# Editing a nanobody against a ferritin-like diiron protein

The target is a ferritin-like diiron domain-containing protein from Cyanobacteriota.

Target sequence: MTATGSERAMSNLEYDLLTALHHKAEAVKAYETYINDAQSMDSQPCVELFQKLREQDKQQAQEIRQHLQEVMQKGKM

Starting nanobody, numbered sequentially: QVQLQESGGGLVQPGGSLRLSCAASGSLSSDTIMGWYRQAPGKQRELVAAINTGGSAIYADSVKGRFTISRDNAKNTVYLQMNSLKPEDTAVYYCTALDLDTVDLYWGQGTQVTVSS

Modelled complex:
């Protein structure tokens, strides 16, 4: 079934949650690069820092996802 | 690994129309948000429109009423019908797909839309 964009606009809250989720996903990907850069410079403290920050952002992304799905109510097929 | 391929960009006169398409290949889950961002020279990338699997959509205020987003879930393809185009719509338009199960955000390489006399 082909879905055409609905006549209902997404609320500001849905927009905010989606935008926050996009930012977290991008940060998680960026930290992968930062970890590699820290490893290349043999800086174990920075490796550990970026690994910690990446895991925190992954956990926050999953929480944002759950709230976004609840607010949307009909986001799943 | 997911790849997004945009098409449909080009040069158009003010008041004209374009239809952008973006096909996703690879292993996307069935629960996604697909959408379009745009970036004009010297400006930040901004959300234009997004649509979830169920067909609920949002639009930036600047394009509401002029642009329509749609998707074909069987083909993992998202479309942007752009009507009544204005010079301020000139930008590179990027397709996105956010896989809600894996929380992976994918970006296309972008397609240029130029609205000029």
């Amino acid at each position: 079934m082909t879905a055409t964009g609905s006549e209902r606009a997404m609320s500001n809250l849905e927009y905010d949650l989606l935008t926050a989720l996009h930012h977290k996903a991008e940060a998680v990907k960026a930290y992968e690069t930062y970890i590699n850069d820290a490893q290349s410079m043999d800086s174990q403290p920075c490796v550990e820092l970026f690994q910690k920050l990446r895991e925190q952002d992954k956990q926050q992304a999953q929480e944002i996802r759950q709230h976004l799905q609840e607010v949307m109510q009909k986001g799943k097929m | 690994q997911v790849q997004l391929q945009e098409s449909g960009g080009g040069l158009v006169q003010p008041g004209g129309s374009l239809r952008l398409s973006c096909a996703a290949s690879g292993s996307l889950s069935s629960d996604t948000i697909m959408g379009w961002y745009r970036q004009a020279p010297g400006k930040q990338r901004e959300l234009v429109a997004a649509i979830n699997t169920g067909g609920s959509a949002i639009y930036a205020d600047s394009v509401k009423g002029r642009f329509t987003i749609s998707r074909d879930n069987a083909k993992n393809t998202v479309y942007l019908q752009m009507n009544s185009l204005k010079p301020e719509d000139t930008a590179v338009y990027y397709c996105t797909a956010l896989d809600l199960d894996t929380v992976d955000l994918y970006w296309g390489q972008g397609t240029q839309v130029t609205v000029s006399s």

All structures and binding effects described here are computed predictions and, however plausible, have not been measured.

## T53S

What happens when the binder's T53, in CDR2, loses a methyl group to become serine?

Result: The predicted stability of the complex is about the same. Neither residue makes a lasting contact with the target, so the methyl probably has little to contribute. The starting design remains the baseline.

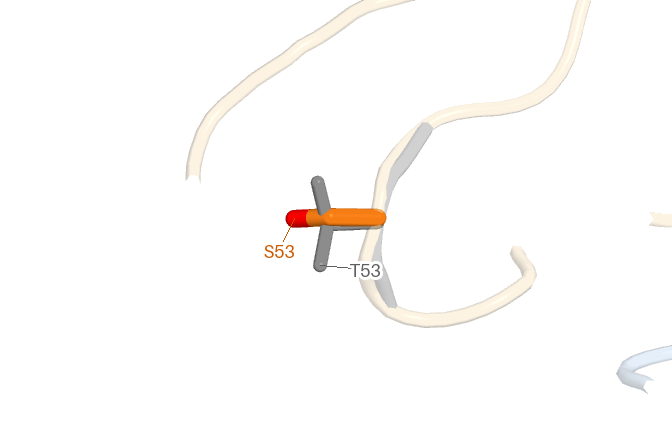
T53S, with the old binder laid onto the new pose, the old side chain gray and the new one orange; target residues, blue in close-ups, are too distant to appear. These views use one predicted model apiece and draw its polar contacts as dashes; the text follows the consensus of the predictions, so the two can differ.

## V103R

Can a long, charged arginine replace valine in CDR3?

Result: V103R is predicted to destabilize the complex and is dropped. Valine lightly brushes the target's L21, A25, A61, Q62 and R65. The mutant has no reliable pose, so its contacts are unknown, but a positive charge may sit poorly between nonpolar side chains and the target's R65.

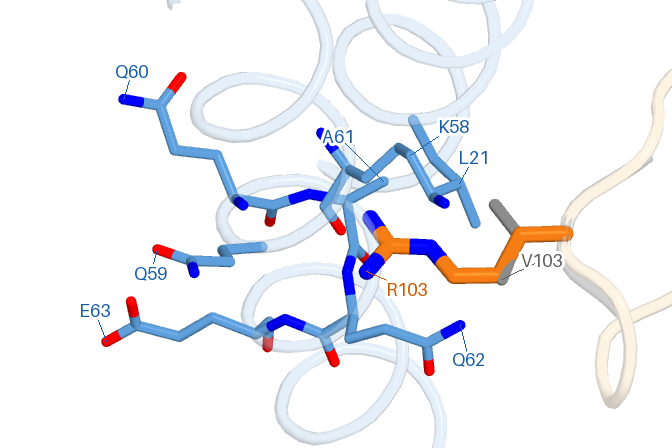
V103R laid onto the baseline's pose, with target residues L21 and K58 through E63.

## D31L

How does leucine compare with aspartate at this CDR1 position?

Result: The edit is predicted to be roughly neutral, and the baseline stays. Aspartate's hydrogen bond to the target's Q69 gives way to a glancing contact with its R65. The pose shifts, gaining contacts with target E26 and losing others with target T4 and G5, changes that may offset each other.

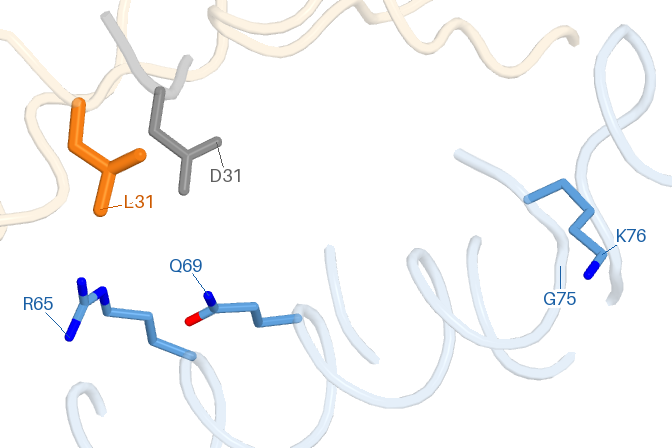
D31L beside target residues R65, Q69, G75 and K76.

## L98I

Does it matter where this CDR3 side chain branches?

Result: Modelled stability hardly moves, so L98 stays. Leucine rests against the target's L21, whereas isoleucine meets neighboring H22. The binder's L105 also reaches target A25, while contacts with target T4 and G5 disappear. Either isomer seems to fit against this helix.

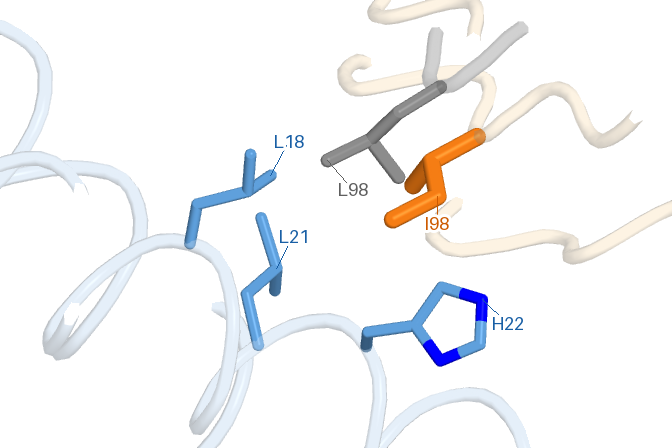
L98I with target residues L18, L21 and H22.

## N52D

What does a negative charge do at position 52 in CDR2?

Result: N52D is predicted to leave the complex about as stable as before, and is not kept. Asparagine lies against the target's M72, while aspartate finds no consistent partner. That contact appears to count for little in this baseline.

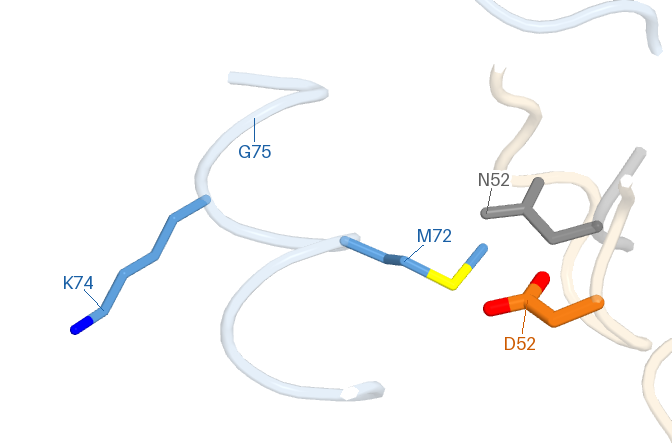
N52D near target residues M72, K74 and G75.

## L100Q

Can polar glutamine stand in for this CDR3 leucine?

Result: Little change in stability is predicted, and L100 remains. Both residues hydrogen-bond to the target's R65 through the backbone. Glutamine also leans on that arginine, and the framework gains contacts with target E26, but the binder's D101 loses its salt bridge to target R65. The gains and loss may cancel.

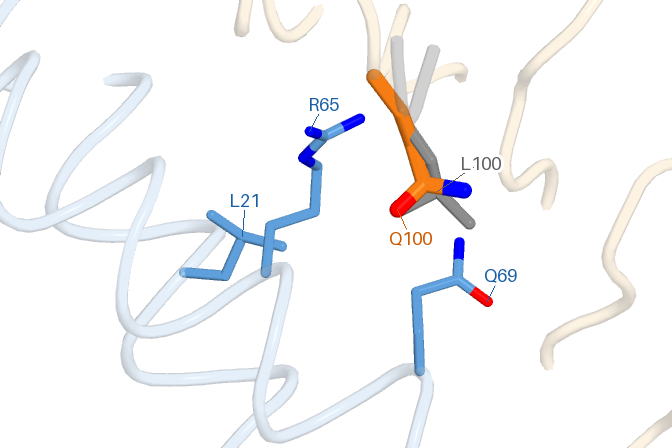
L100Q with target residues L21, R65 and Q69.

## V103I

What does one extra carbon do at binder position 103?

Result: V103I is predicted to stabilize the complex, and this mutant becomes the baseline. Where valine only grazes the target, isoleucine settles against its L21, A25, A61 and Q62. A slightly longer nonpolar side chain probably fills the space between these helices better, outweighing lost contacts with target T4 and G5.

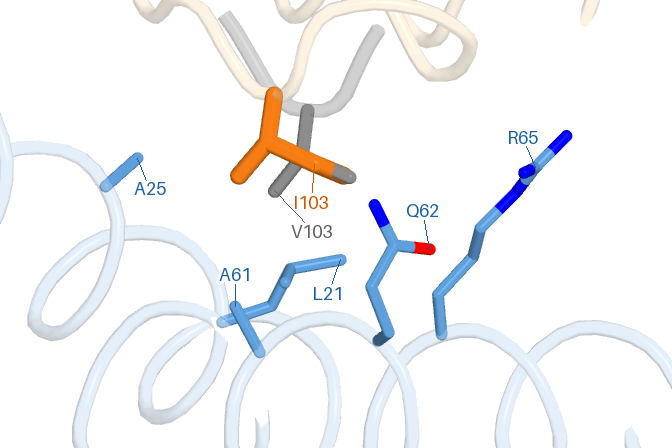
V103I among target residues L21, A25, A61, Q62 and R65.

## D101N

What follows when this CDR3 aspartate becomes an uncharged asparagine?

Result: The computed stability is essentially unchanged, so D101 stays. Its salt bridge to the target's R65 is replaced by faint contacts with target Q62 and R65. The bridge seems dispensable, perhaps because pairing charges barely repays the cost of taking them out of water.

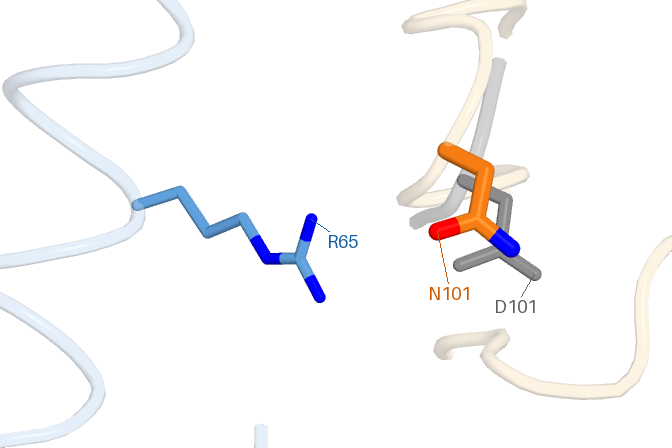
D101N beside the target's R65.

## D31N

How does the same swap play out in CDR1?

Result: This edit is predicted to stabilize the complex and joins V103I in the baseline. Before the edit, D31 now forms a salt bridge with the target's R65, whereas asparagine only skims target Q69. Elsewhere, binder R71 gains a backbone hydrogen bond to target A3, binder I103 trades target A25 for R65, and binder I58 leaves target E14. These mixed changes do not clearly explain the gain.

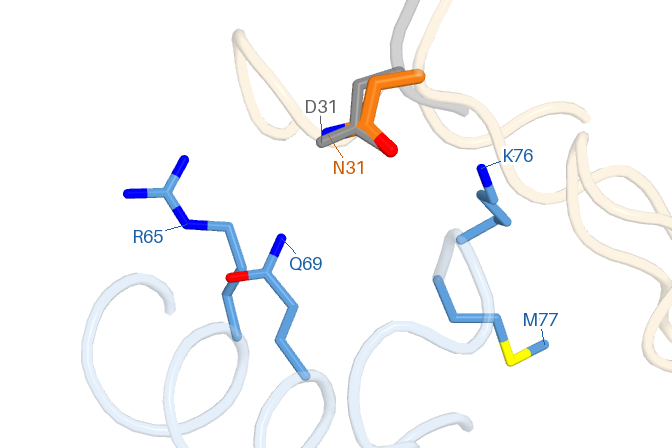
D31N with target residues R65, Q69, K76 and M77.

## I103W

How does tryptophan compare with isoleucine at binder position 103?

Result: Tryptophan is predicted to destabilize the complex, so I103 is retained. The ring keeps isoleucine's contacts with the target's A61, Q62 and R65 and adds its L21, so lost contacts are no explanation. Taken with valine and arginine, this suggests a site suited to a medium-sized aliphatic side chain.

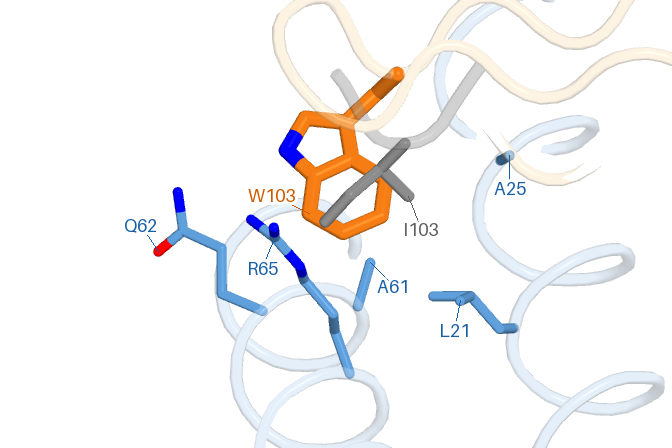
I103W among target residues L21, A25, A61, Q62 and R65.

## L100Y

What does an aromatic ring do at binder position 100?

Result: L100Y is predicted to destabilize the complex and is set aside. Tyrosine preserves the backbone hydrogen bond to the target's R65 and adds packing against its L21, R65 and Q69. Other binder residues gain packing too, though R71 loses its bond to target A3. The contacts give no clear cause; since glutamine was tolerated earlier, the rigid ring may be harder to accommodate.

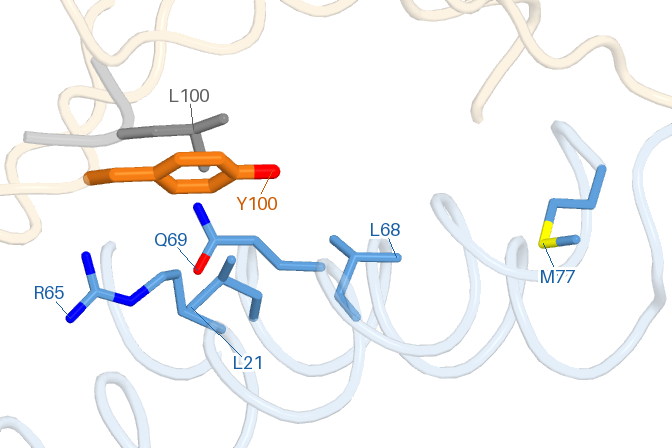
L100Y with target residues L21, R65, L68, Q69 and M77.

## G55T

What if this CDR2 glycine acquires a threonine side chain?

Result: The mutant is predicted to be about as stable in complex as the baseline, which stands. Glycine sits at the fringe of the target's T4, G5 and S6, and threonine just reaches S6. Binder I58 gains contact with target E14, while binder R71 loses its bond to target A3. Neither residue at 55 appears to offer much grip.

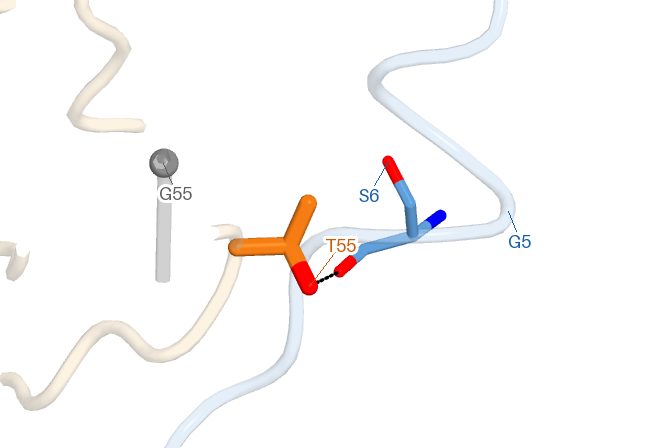
G55T near target residues G5 and S6.

## L105M

Can flexible methionine take this leucine's place in CDR3?

Result: The swap is predicted to destabilize the complex, and L105 stays. Leucine lies across the target's H22 and E26, while methionine holds only H22. The branched shape probably covers this patch better, and a new contact between binder I103 and target L21 does not seem to compensate.

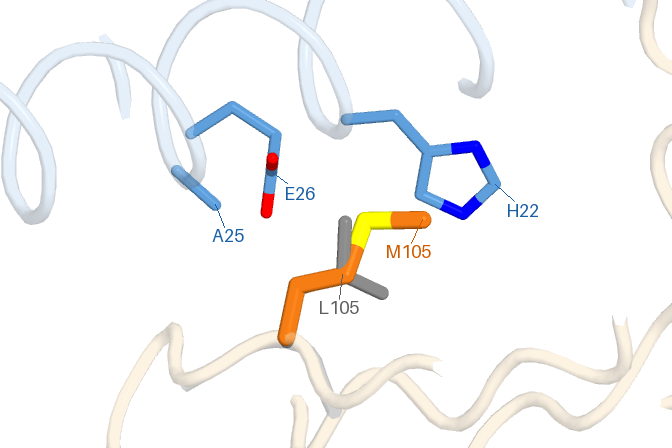
L105M with target residues H22, A25 and E26.

## L98W

How does binder position 98 respond to tryptophan?

Result: L98W is predicted to destabilize the complex severely and is discarded. In this baseline, leucine nestles against the target's L21 and H22. The mutant cannot be placed with confidence, so any explanation is tentative, but a space that accepts leucine or isoleucine may be too tight for a double ring.

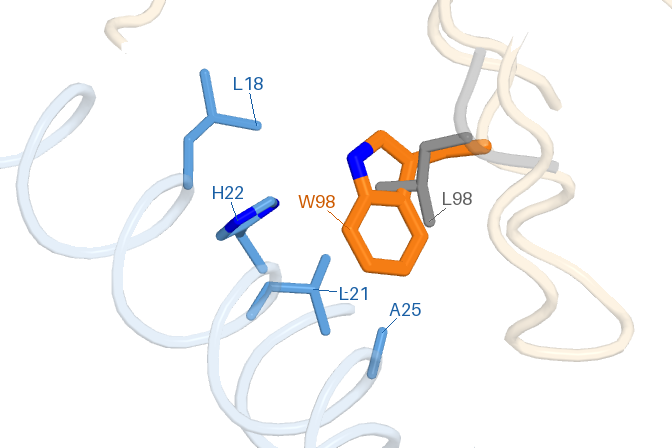
L98W with target residues L18, L21, H22 and A25.

## S56R

What happens when a short CDR2 serine becomes arginine?

Result: S56R is predicted to stabilize the complex greatly and enters the baseline alongside D31N/V103I. Serine makes only marginal contact with the target's S6, R8, G75 and M77. Arginine forms a salt bridge with target E14 and lies along target E14, M72 and G75.

The pose shifts too. Binder N52 meets target M72, binder I58 moves from target M10 to E14 and Y15, and binder R71 releases target A3. Arginine plausibly suits this patch because its tip pairs with the acid while its long stem covers nonpolar surface.

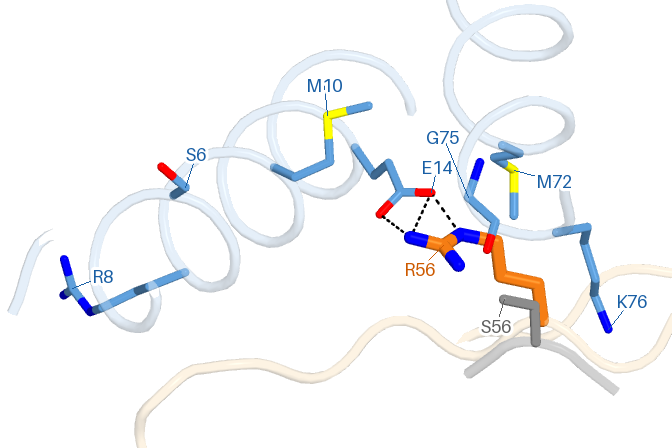
S56R with target residues including E14, M72 and G75.

## R56Q

Can glutamine, fairly long but uncharged, serve at the same position?

Result: The edit is predicted to destabilize the complex sharply, so R56 remains. The salt bridge and packing vanish, leaving glutamine in slight contact with the target's S6 and M72. As the pose shifts, binder N52 loses target M72, and binder I58 slips from target E14 and Y15 back to M10. This supports a role for arginine's charge and reach, without separating the two.

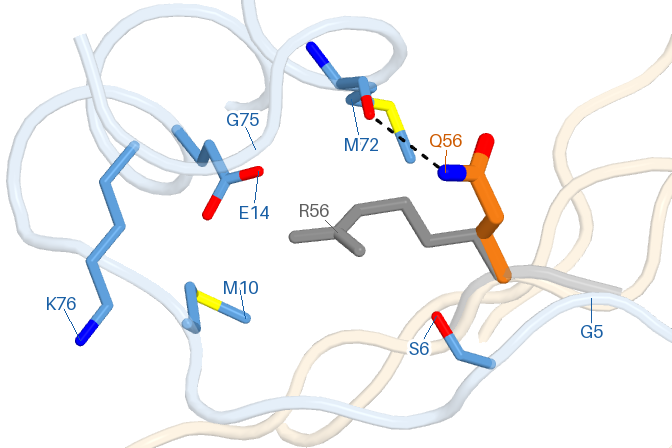
R56Q with target residues including S6, M10, E14, M72 and G75.

## Y59F

Does the hydroxyl of this CDR2 tyrosine matter?

Result: Removing it has no appreciable predicted effect on stability, and Y59 is retained. Both rings only brush the target's Y15, which suggests that the hydroxyl adds little to the interface.

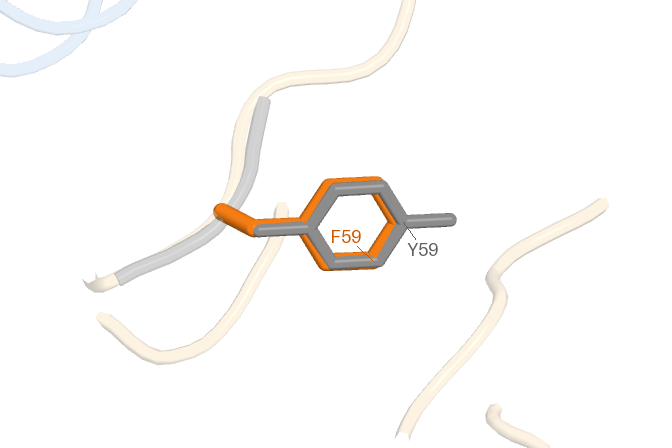
Y59F, with no target residue near enough to be drawn.

## T53S

How does serine at binder position 53 fare alongside D31N/S56R/V103I?

Result: It is predicted to neither stabilize nor destabilize the complex noticeably, and the baseline holds. Even with the shifted pose, neither threonine nor serine engages the target consistently.

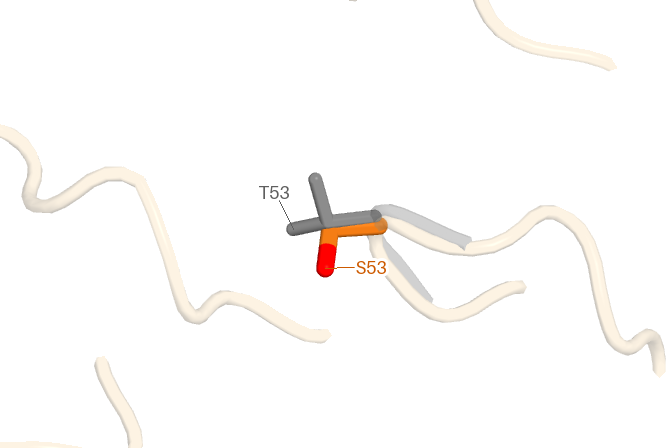
T53S, with no target residue within drawing range.

## The D31N/S56R/V103I design

The best design overall carries D31N/S56R/V103I. It is predicted to form a far more stable complex than the starting nanobody, and its interface is modelled with confidence.

Final sequence: QVQLQESGGGLVQPGGSLRLSCAASGSLSSNTIMGWYRQAPGKQRELVAAINTGGRAIYADSVKGRFTISRDNAKNTVYLQMNSLKPEDTAVYYCTALDLDTIDLYWGQGTQVTVSS

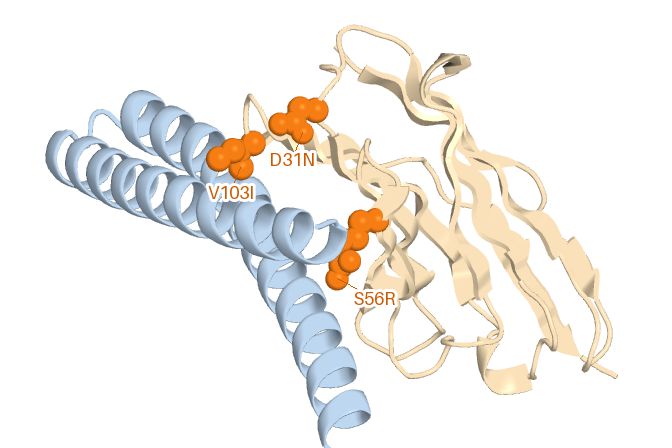
The whole complex, with the target pale blue, the binder pale orange and the side chains of D31N/S56R/V103I as orange spheres.

## What this target wants from a binder

The predictions favor arginine at binder position 56, where it pairs with the target's E14 and covers its M72 and G75. They also favor medium-sized aliphatic side chains in CDR3: leucine or isoleucine at 98 near target L21 and H22, isoleucine at 103 against target A61, Q62 and R65, and leucine at 105 across target H22 and E26. Asparagine is preferred to aspartate at binder position 31, for unclear reasons.

In the modelled interface, the binder's I33, L47, I58 and A60 cover the patch around target Y15 and L18. Its Y37 hydrogen-bonds to target H22, and its R45 and D61 form salt bridges with target E26 and R8, respectively. None of these positions is varied here, so their preferences remain open. The edits tried at binder positions 52, 53, 55, 59 and 101 make little predicted difference.

The predictions argue against bulky aromatics at binder positions 98, 100 and 103, arginine at 103, methionine at 105, and serine or glutamine at 56. Along these helices, a side chain of the appropriate size and shape appears to matter more than extra contacts.